# Design review: a nanobody against alpha-soluble NSF attachment protein

The binder covers a largely helical patch of alpha-soluble NSF attachment protein, where charged and polar side chains lie beside a hydrophobic cluster. It is a nanobody of 118 residues, numbered sequentially along the chain, as is the target.

Target sequence: MDSTLLKYSAKDHFFKAALCHFCVDMLNAKLAVQKYEEMFPAFSDSRECKLVKKLLDAYEEQNVDAYTDSVKEFDSISRLDQWLTTMLPRIKKTIQEDESDLR

Starting design: QVKLEESGGGLVQAGGSLRLSCAASGSISLIDRMGWFRQAPGKEREFVADILPSNGITYYADSVKGRFTIYRDNYKNTVYLQMNSLKPEDTAVYYCNARDLDDFKDYWGQGTQVTVSS

Computed backbone of the complex, before any changes:
Amino acid sequence: MDSTLLKYSAKDHFFKAALCHFCVDMLNAKLAVQKYEEMFPAFSDSRECKLVKKLLDAYEEQNVDAYTDSVKEFDSISRLDQWLTTMLPRIKKTIQEDESDLR
Amino acid sequence: QVKLEESGGGLVQAGGSLRLSCAASGSISLIDRMGWFRQAPGKEREFVADILPSNGITYYADSVKGRFTIYRDNYKNTVYLQMNSLKPEDTAVYYCNARDLDDFKDYWGQGTQVTVSS
């Protein structure tokens, strides 16, 4: 079960699944990433996993600019698909709503 | 709040050339990538080429590599698509696209028809 096609499909699947958890809350996303890295160690080195970790860090620091910059960097190499351009702003909005509530 | 105005489409014989232009106006400092898609009758819209304004890096679909060239005029906020060695399968409506990743928005032009006859 170690075909190149299966590994490629698995990393994209884990990426989008982690982002779905992120839409629920940040802790769920952190736990999901840890689980996926244990299940599929190659995921840890992927650009996708690295992006999710950067977004988690930006979210934790409430740093909207770092979030956006990380997305722009990823898009510059691998153009985001429509699913991602729908999901990523949903997560970003929760950072901005928290900032609004503090004011 | 970005407006895209396309021009340069038309009818050309196979092996010929056309140059498409797309002028951007409005909040153009927000554009992270700008380029071209096309849609042939009965097919889905497909990526052709784009350019990243910040560093000038370009990307091409495999089907057009070596035949099409995308470039930007920094002074006019205009992106051009030089299409050489045109084939009948290049016949499509060509749409200019600009992507703003601060707001996660794609802007589209009205489209310009390119028809390549044998």

On the target, helical Lys72, Asp75 and Ser76 lead into a loop bearing Arg79 and Leu80, while Val71, Thr85, Leu88 and Pro89 form the hydrophobic cluster. All structures and binding effects here are model predictions, which experiments might not bear out. Each variant mutates the baseline, the best binder so far, and is compared with it.

## R33Q and R99D

Under R33Q and R99D, the interface is predicted to become much weaker. In the baseline, Arg33 in CDR1 and Arg99 in CDR3 both form salt bridges with target Asp75. The variant cannot be placed reliably, plausibly because the mutations remove both positive charges and bring an acid near Asp75.

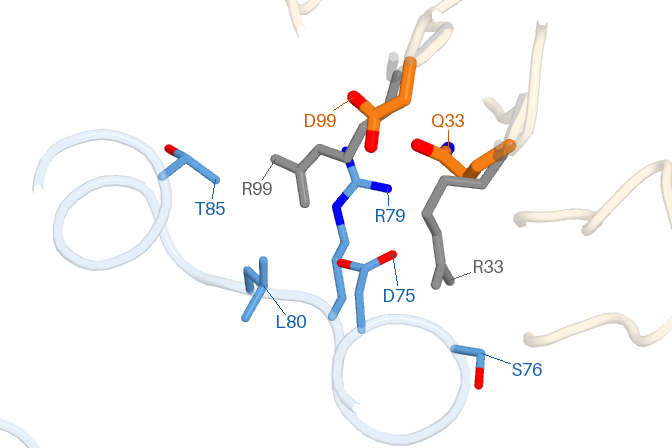
R33Q and R99D overlaid on the earlier pose near target Asp75 and Arg79, with old side chains gray, new ones orange and target residues blue. Throughout, dashed lines are the polar contacts of just the one model drawn; the text counts only contacts that most of the models share.

## F104S

F104S makes predicted binding far weaker. Phe104 in CDR3 rests against target Val71, Thr85, Leu88 and Pro89. Serine is probably too small and polar to cover this cluster, and no dependable binding mode emerges.

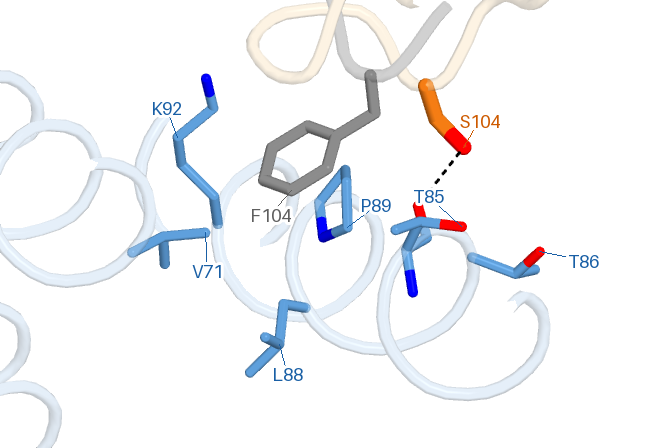
F104S beside target Val71, Thr85, Leu88 and Pro89.

## R33K and D102S

Against the target, R33K with D102S makes for a worse predicted binder. Lys33 retains the salt bridge and backbone hydrogen bond to target Asp75 but loses arginine's packing against target Arg79. In CDR3, Ser102 keeps a backbone hydrogen bond to target Lys92 but gives up the salt bridge to target Lys72. Either loss could matter.

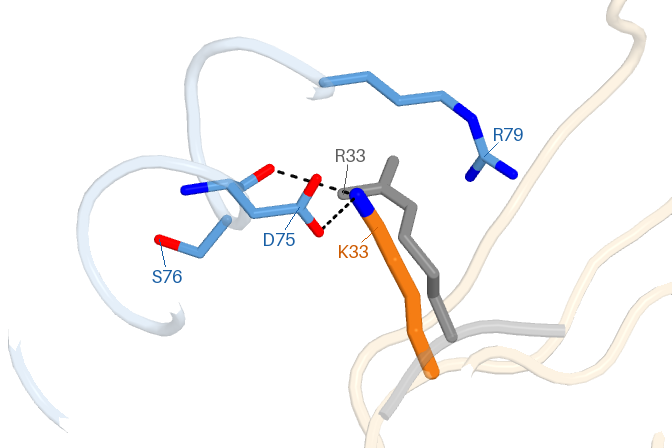
R33K beside target Asp75, Ser76 and Arg79.

## F104I

The model's verdict on F104I is essentially unaltered binding. Isoleucine touches the same target residues as phenylalanine, with small contact shifts elsewhere. Given the serine result, the site seems to need hydrophobic bulk, though not necessarily a ring. The baseline keeps Phe104.

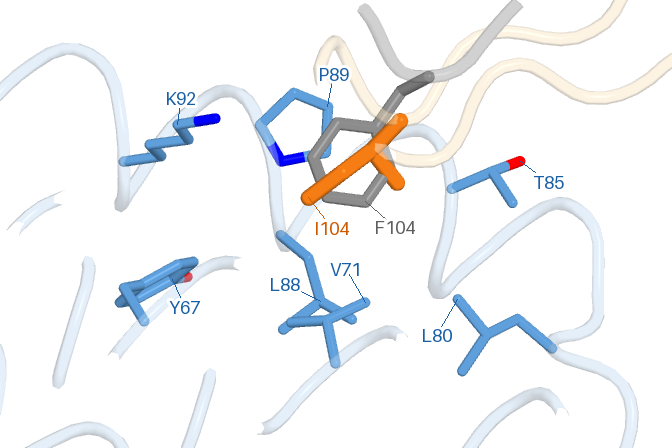
F104I beside target Val71, Thr85, Leu88 and Pro89.

## N97R and D106N

If N97R and D106N are made, the binder is expected to bind much worse. Both CDR3 residues originally engage target Arg79, Asn97 by a hydrogen bond and Asp106 by a salt bridge. Adding a positive charge while removing a negative one probably repels that arginine, and the pose becomes uncertain.

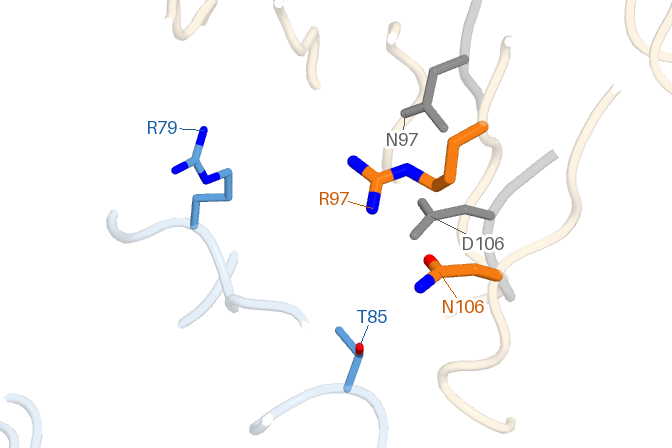
N97R and D106N near target Arg79 and Thr85.

## L30S

Introducing L30S raises the binder's predicted affinity. Neither leucine nor serine at this CDR1 position touches the target consistently, so direct contacts do not explain the gain. L30S joins the baseline.

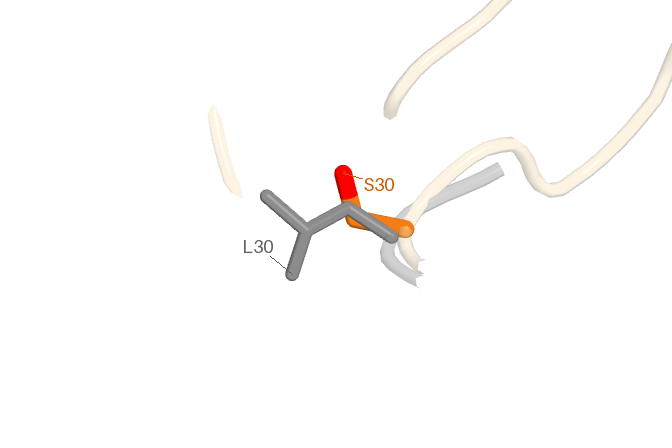
L30S, with no target residue close enough to be drawn.

## R33K and D102E

Under R33K and D102E, the modelled interface becomes weaker. The longer Glu102 keeps the salt bridge to target Lys72 and adds one to target Lys92, while Lys33 again loses the packing against target Arg79. Both R33K variants fall short, which casts suspicion on the lysine, although it is never tested alone.

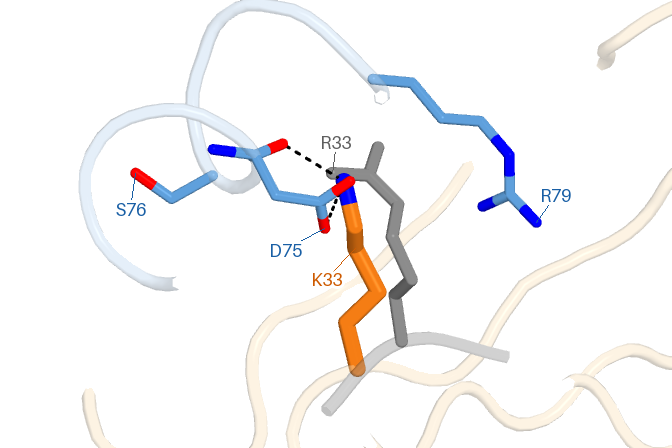
R33K near target Asp75, Ser76 and Arg79.

## R33Y and F104W

R33Y with F104W makes computed binding far weaker, and the variant finds no settled position. Tyrosine cannot replace Arg33's salt bridge to target Asp75, and tryptophan may be too large for Phe104's place against target Val71, Leu88 and Pro89. Their effects cannot be separated.

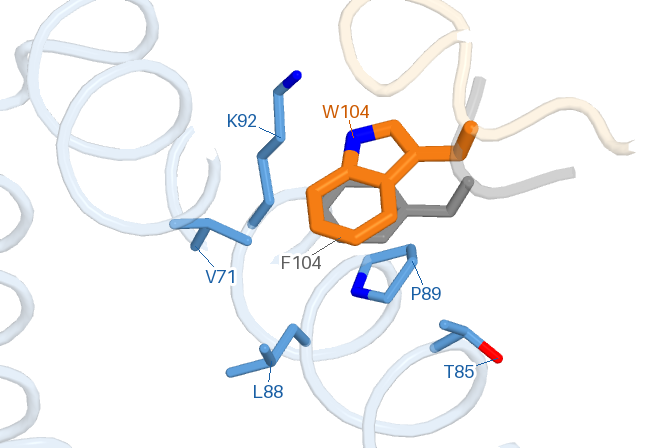
F104W beside target Val71, Leu88 and Pro89.

## D50T and N97K

D50T with N97K makes for a much worse predicted binder. Asp50 in CDR2 forms a salt bridge with target Arg79, to which Asn97 hydrogen-bonds. As with N97R and D106N, an acid disappears and a base arrives near that arginine, which may explain why no reliable complex results.

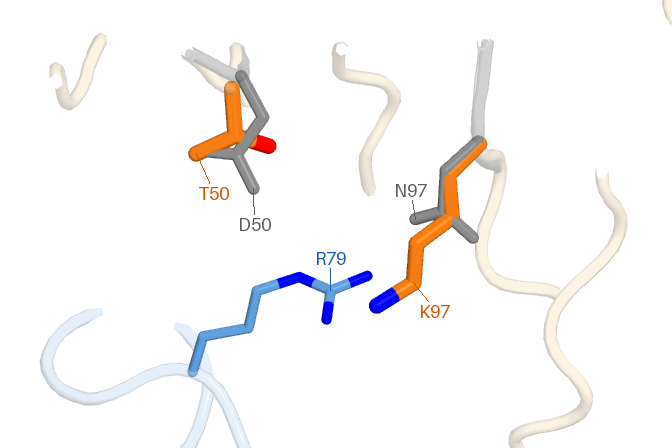
D50T and N97K overlaid on the earlier pose beside target Arg79.

## L101I and F104W

For L101I with F104W, the model gives severely impaired binding. Leu101 in CDR3 lies against target Lys72 and Asp75, and isoleucine's earlier branching may fit there poorly. Tryptophan may again crowd the hydrophobic cluster, but the pose is too uncertain to show either effect.

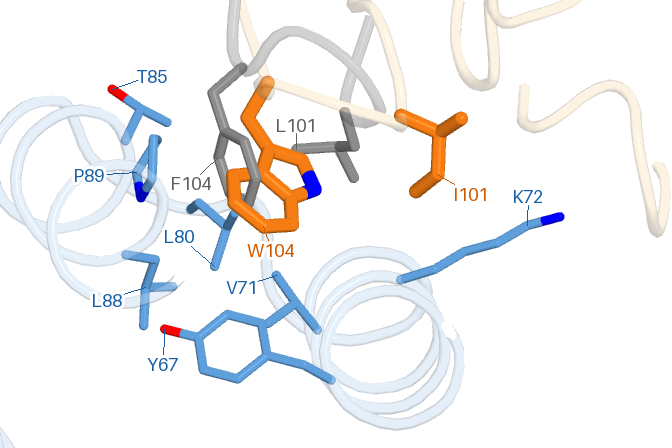
L101I and F104W near target Val71, Lys72, Leu88 and Pro89.

## L52M and L101F

If L52M and L101F are made, binding is predicted to be far worse. Met52 in CDR2 preserves leucine's contact with target Ser76, while Phe101 keeps target Lys72 but trades Asp75 for Thr68. Binder Asp32 loses Lys72 and approaches the like-charged Asp75, and binder Tyr59 loses its hydrogen bond to Ser76's backbone. The bulkier ring may be displacing the binder.

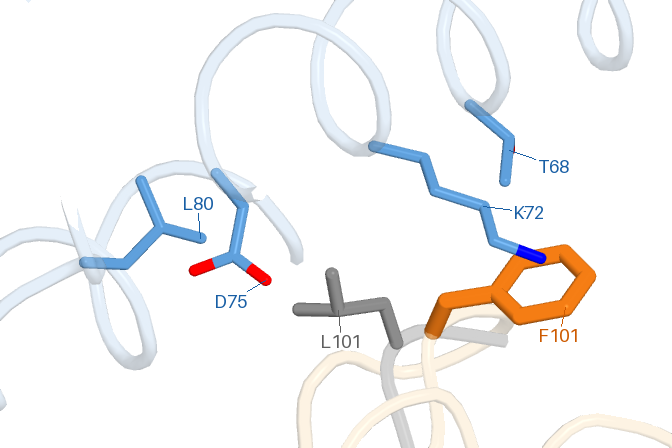
L101F beside target Thr68, Lys72, Asp75 and Leu80.

## D32F and R33Y

Introducing D32F and R33Y sharply lowers predicted affinity. In the baseline, these CDR1 neighbors form salt bridges with target Lys72 and Asp75, respectively. Neutral aromatic rings can supply neither, and the model cannot settle on a complex.

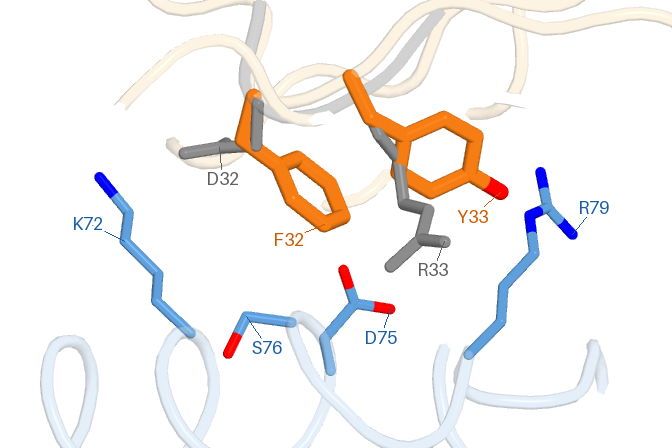
D32F and R33Y overlaid on the earlier pose near target Lys72, Asp75 and Arg79.

## N97S and D103Y

Under N97S and D103Y, the interface is predicted to become stronger. Ser97 gives up asparagine's hydrogen bond to target Arg79, and CDR3 position 103 has no lasting target contact before or after. That hydrogen bond appears dispensable, but the contacts do not reveal the source of the gain. Both mutations enter the baseline.

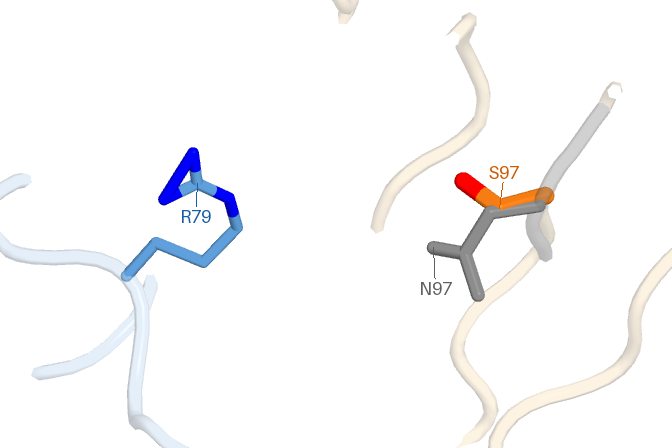
N97S beside target Arg79.

## R99S

R99S makes predicted binding much weaker. Arg99 forms a salt bridge with target Asp75 and meets target Leu80 through both packing and a hydrogen bond to its backbone. Serine lacks the charge and reach for this role, a likely reason why this mutation alone leaves the pose unresolved.

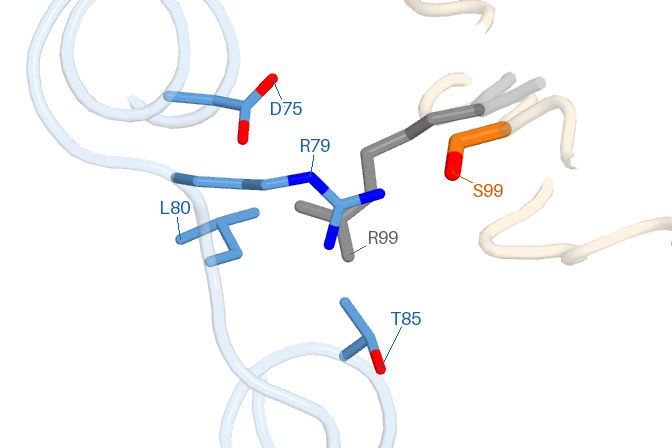
R99S near target Asp75, Arg79 and Leu80.

## Y59R and L101M

Y59R with L101M makes for a far worse binder in the model, with no trustworthy placement. Tyr59 in CDR2 hydrogen-bonds to the backbone of target Ser76, and Leu101 sits against target Lys72 and Asp75. More flexible side chains may hold these contacts poorly, but either mutation could be responsible.

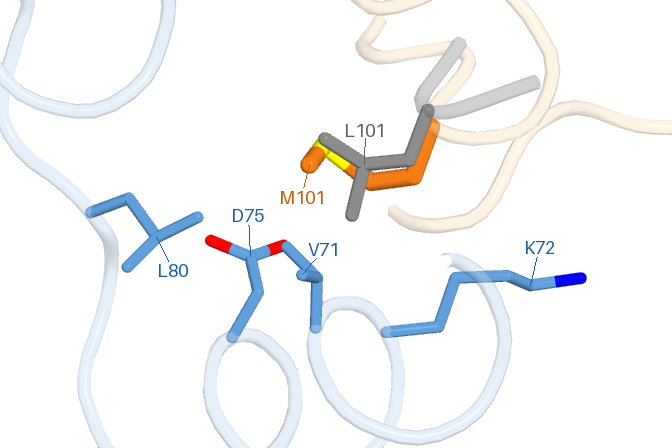
L101M beside target Val71, Lys72, Asp75 and Leu80.

## D32S and L52G

The prediction for D32S with L52G is impaired binding. Ser32 leaves target Lys72 and only grazes Asp75, while Gly52 loses contact with target Ser76. Binder Arg33's salt bridge and Tyr59's hydrogen bond also disappear. New contacts from binder Asn55 and Ile57 to target Ser76 and Ile77 apparently fail to compensate.

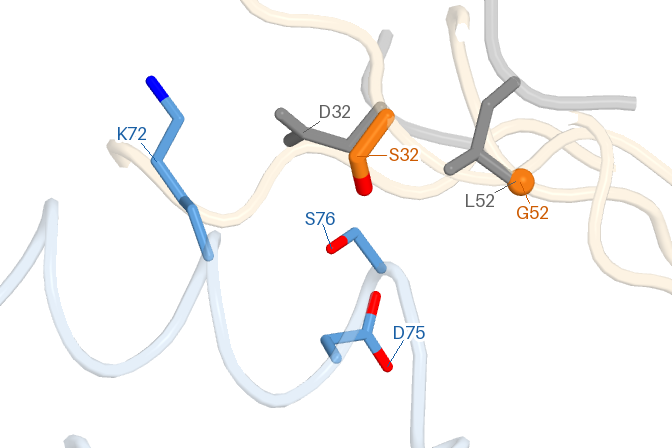
D32S and L52G near target Lys72, Asp75 and Ser76.

## D50S

If D50S is made, the binder is expected to bind far worse. Neutral serine cannot maintain Asp50's salt bridge to target Arg79, and the binding mode becomes doubtful. With only one mutation involved, this is good evidence that the acid matters.

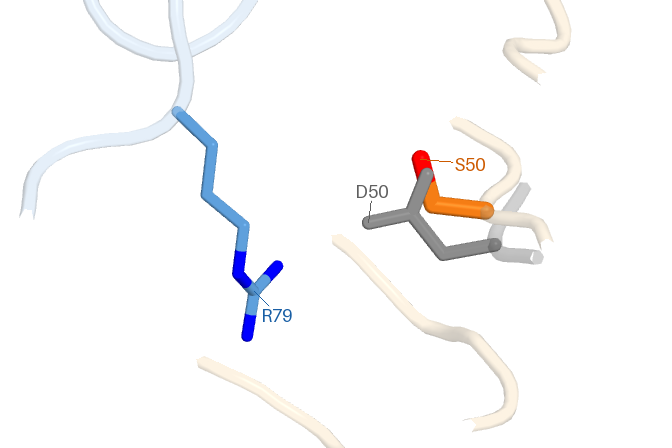
D50S beside target Arg79.

## I31L and M34I

Introducing I31L and M34I raises computed affinity. Neither CDR1 position contacts the target consistently, before or after. Elsewhere, binder Leu101 gains contact with target Leu80, and binder Asp32 loses its salt bridge to target Lys72 while still touching it. A subtle repositioning of the loops may be responsible. Both mutations are carried forward.

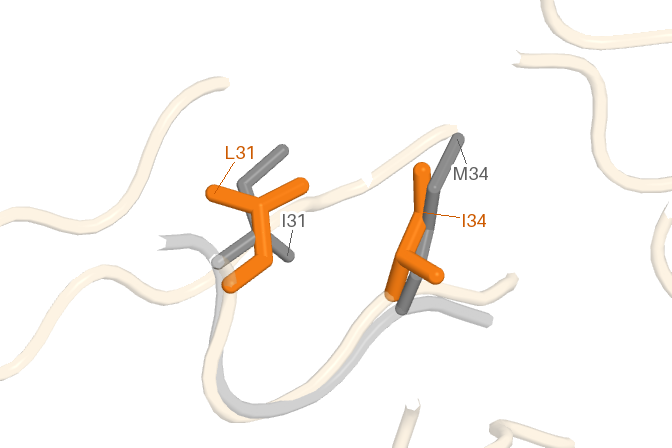
I31L and M34I, with no target residue close enough to be drawn.

## D32K and R33T

Under D32K and R33T, the predicted interface becomes far weaker, and the binder's placement is unclear. Lysine brings a like charge to the position touching target Lys72, while threonine removes Arg33's salt bridge to target Asp75. Both changes plausibly spoil the charge match.

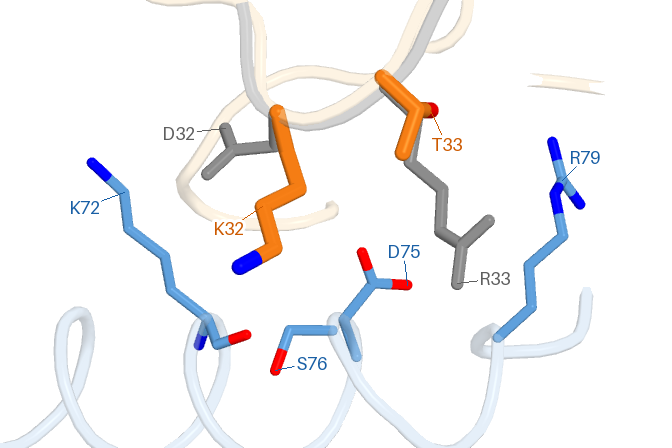
D32K and R33T overlaid on the earlier pose near target Lys72, Asp75 and Arg79.

## The final design

The best design combines L30S, I31L, M34I, N97S and D103Y. It is predicted to bind far better than the start, with a confidently modelled interface. None of its new side chains makes a persistent target contact, so their benefit is presumably indirect.

Final sequence: QVKLEESGGGLVQAGGSLRLSCAASGSISSLDRIGWFRQAPGKEREFVADILPSNGITYYADSVKGRFTIYRDNYKNTVYLQMNSLKPEDTAVYYCSARDLDYFKDYWGQGTQVTVSS

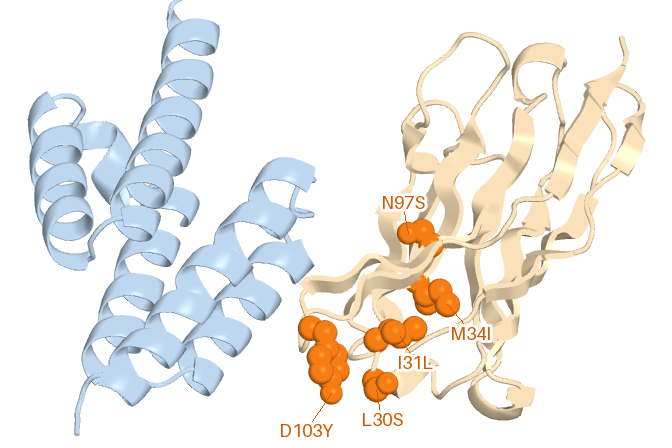
The final complex, with the target pale blue, the binder pale orange and the side chains that differ from the start as orange spheres.

## What this target wants

The predictions favor complementary charges around target Asp75 and Arg79, with hydrophobic cover for target Val71, Leu88 and Pro89. Single mutations give the firmest support: the binder needs the acid of Asp50 facing Arg79, the long basic Arg99 reaching Asp75 and Leu80, and phenylalanine or isoleucine at 104. Serine at any of these positions is strongly disfavored.

Paired mutations suggest, less certainly, keeping binder Arg33 on target Asp75, Asp32 and Leu101 against target Lys72, and Leu52 and Tyr59 at target Ser76. Binder Asp102 also supplies a salt bridge to Lys72, though its individual value is unresolved. Variants with a base at 97, lysine at 32 or tryptophan at 104 all fare badly, always alongside another mutation, so these are best avoided. The predictions favor preserving the central contacts and varying the neighboring CDR1 and CDR3 positions.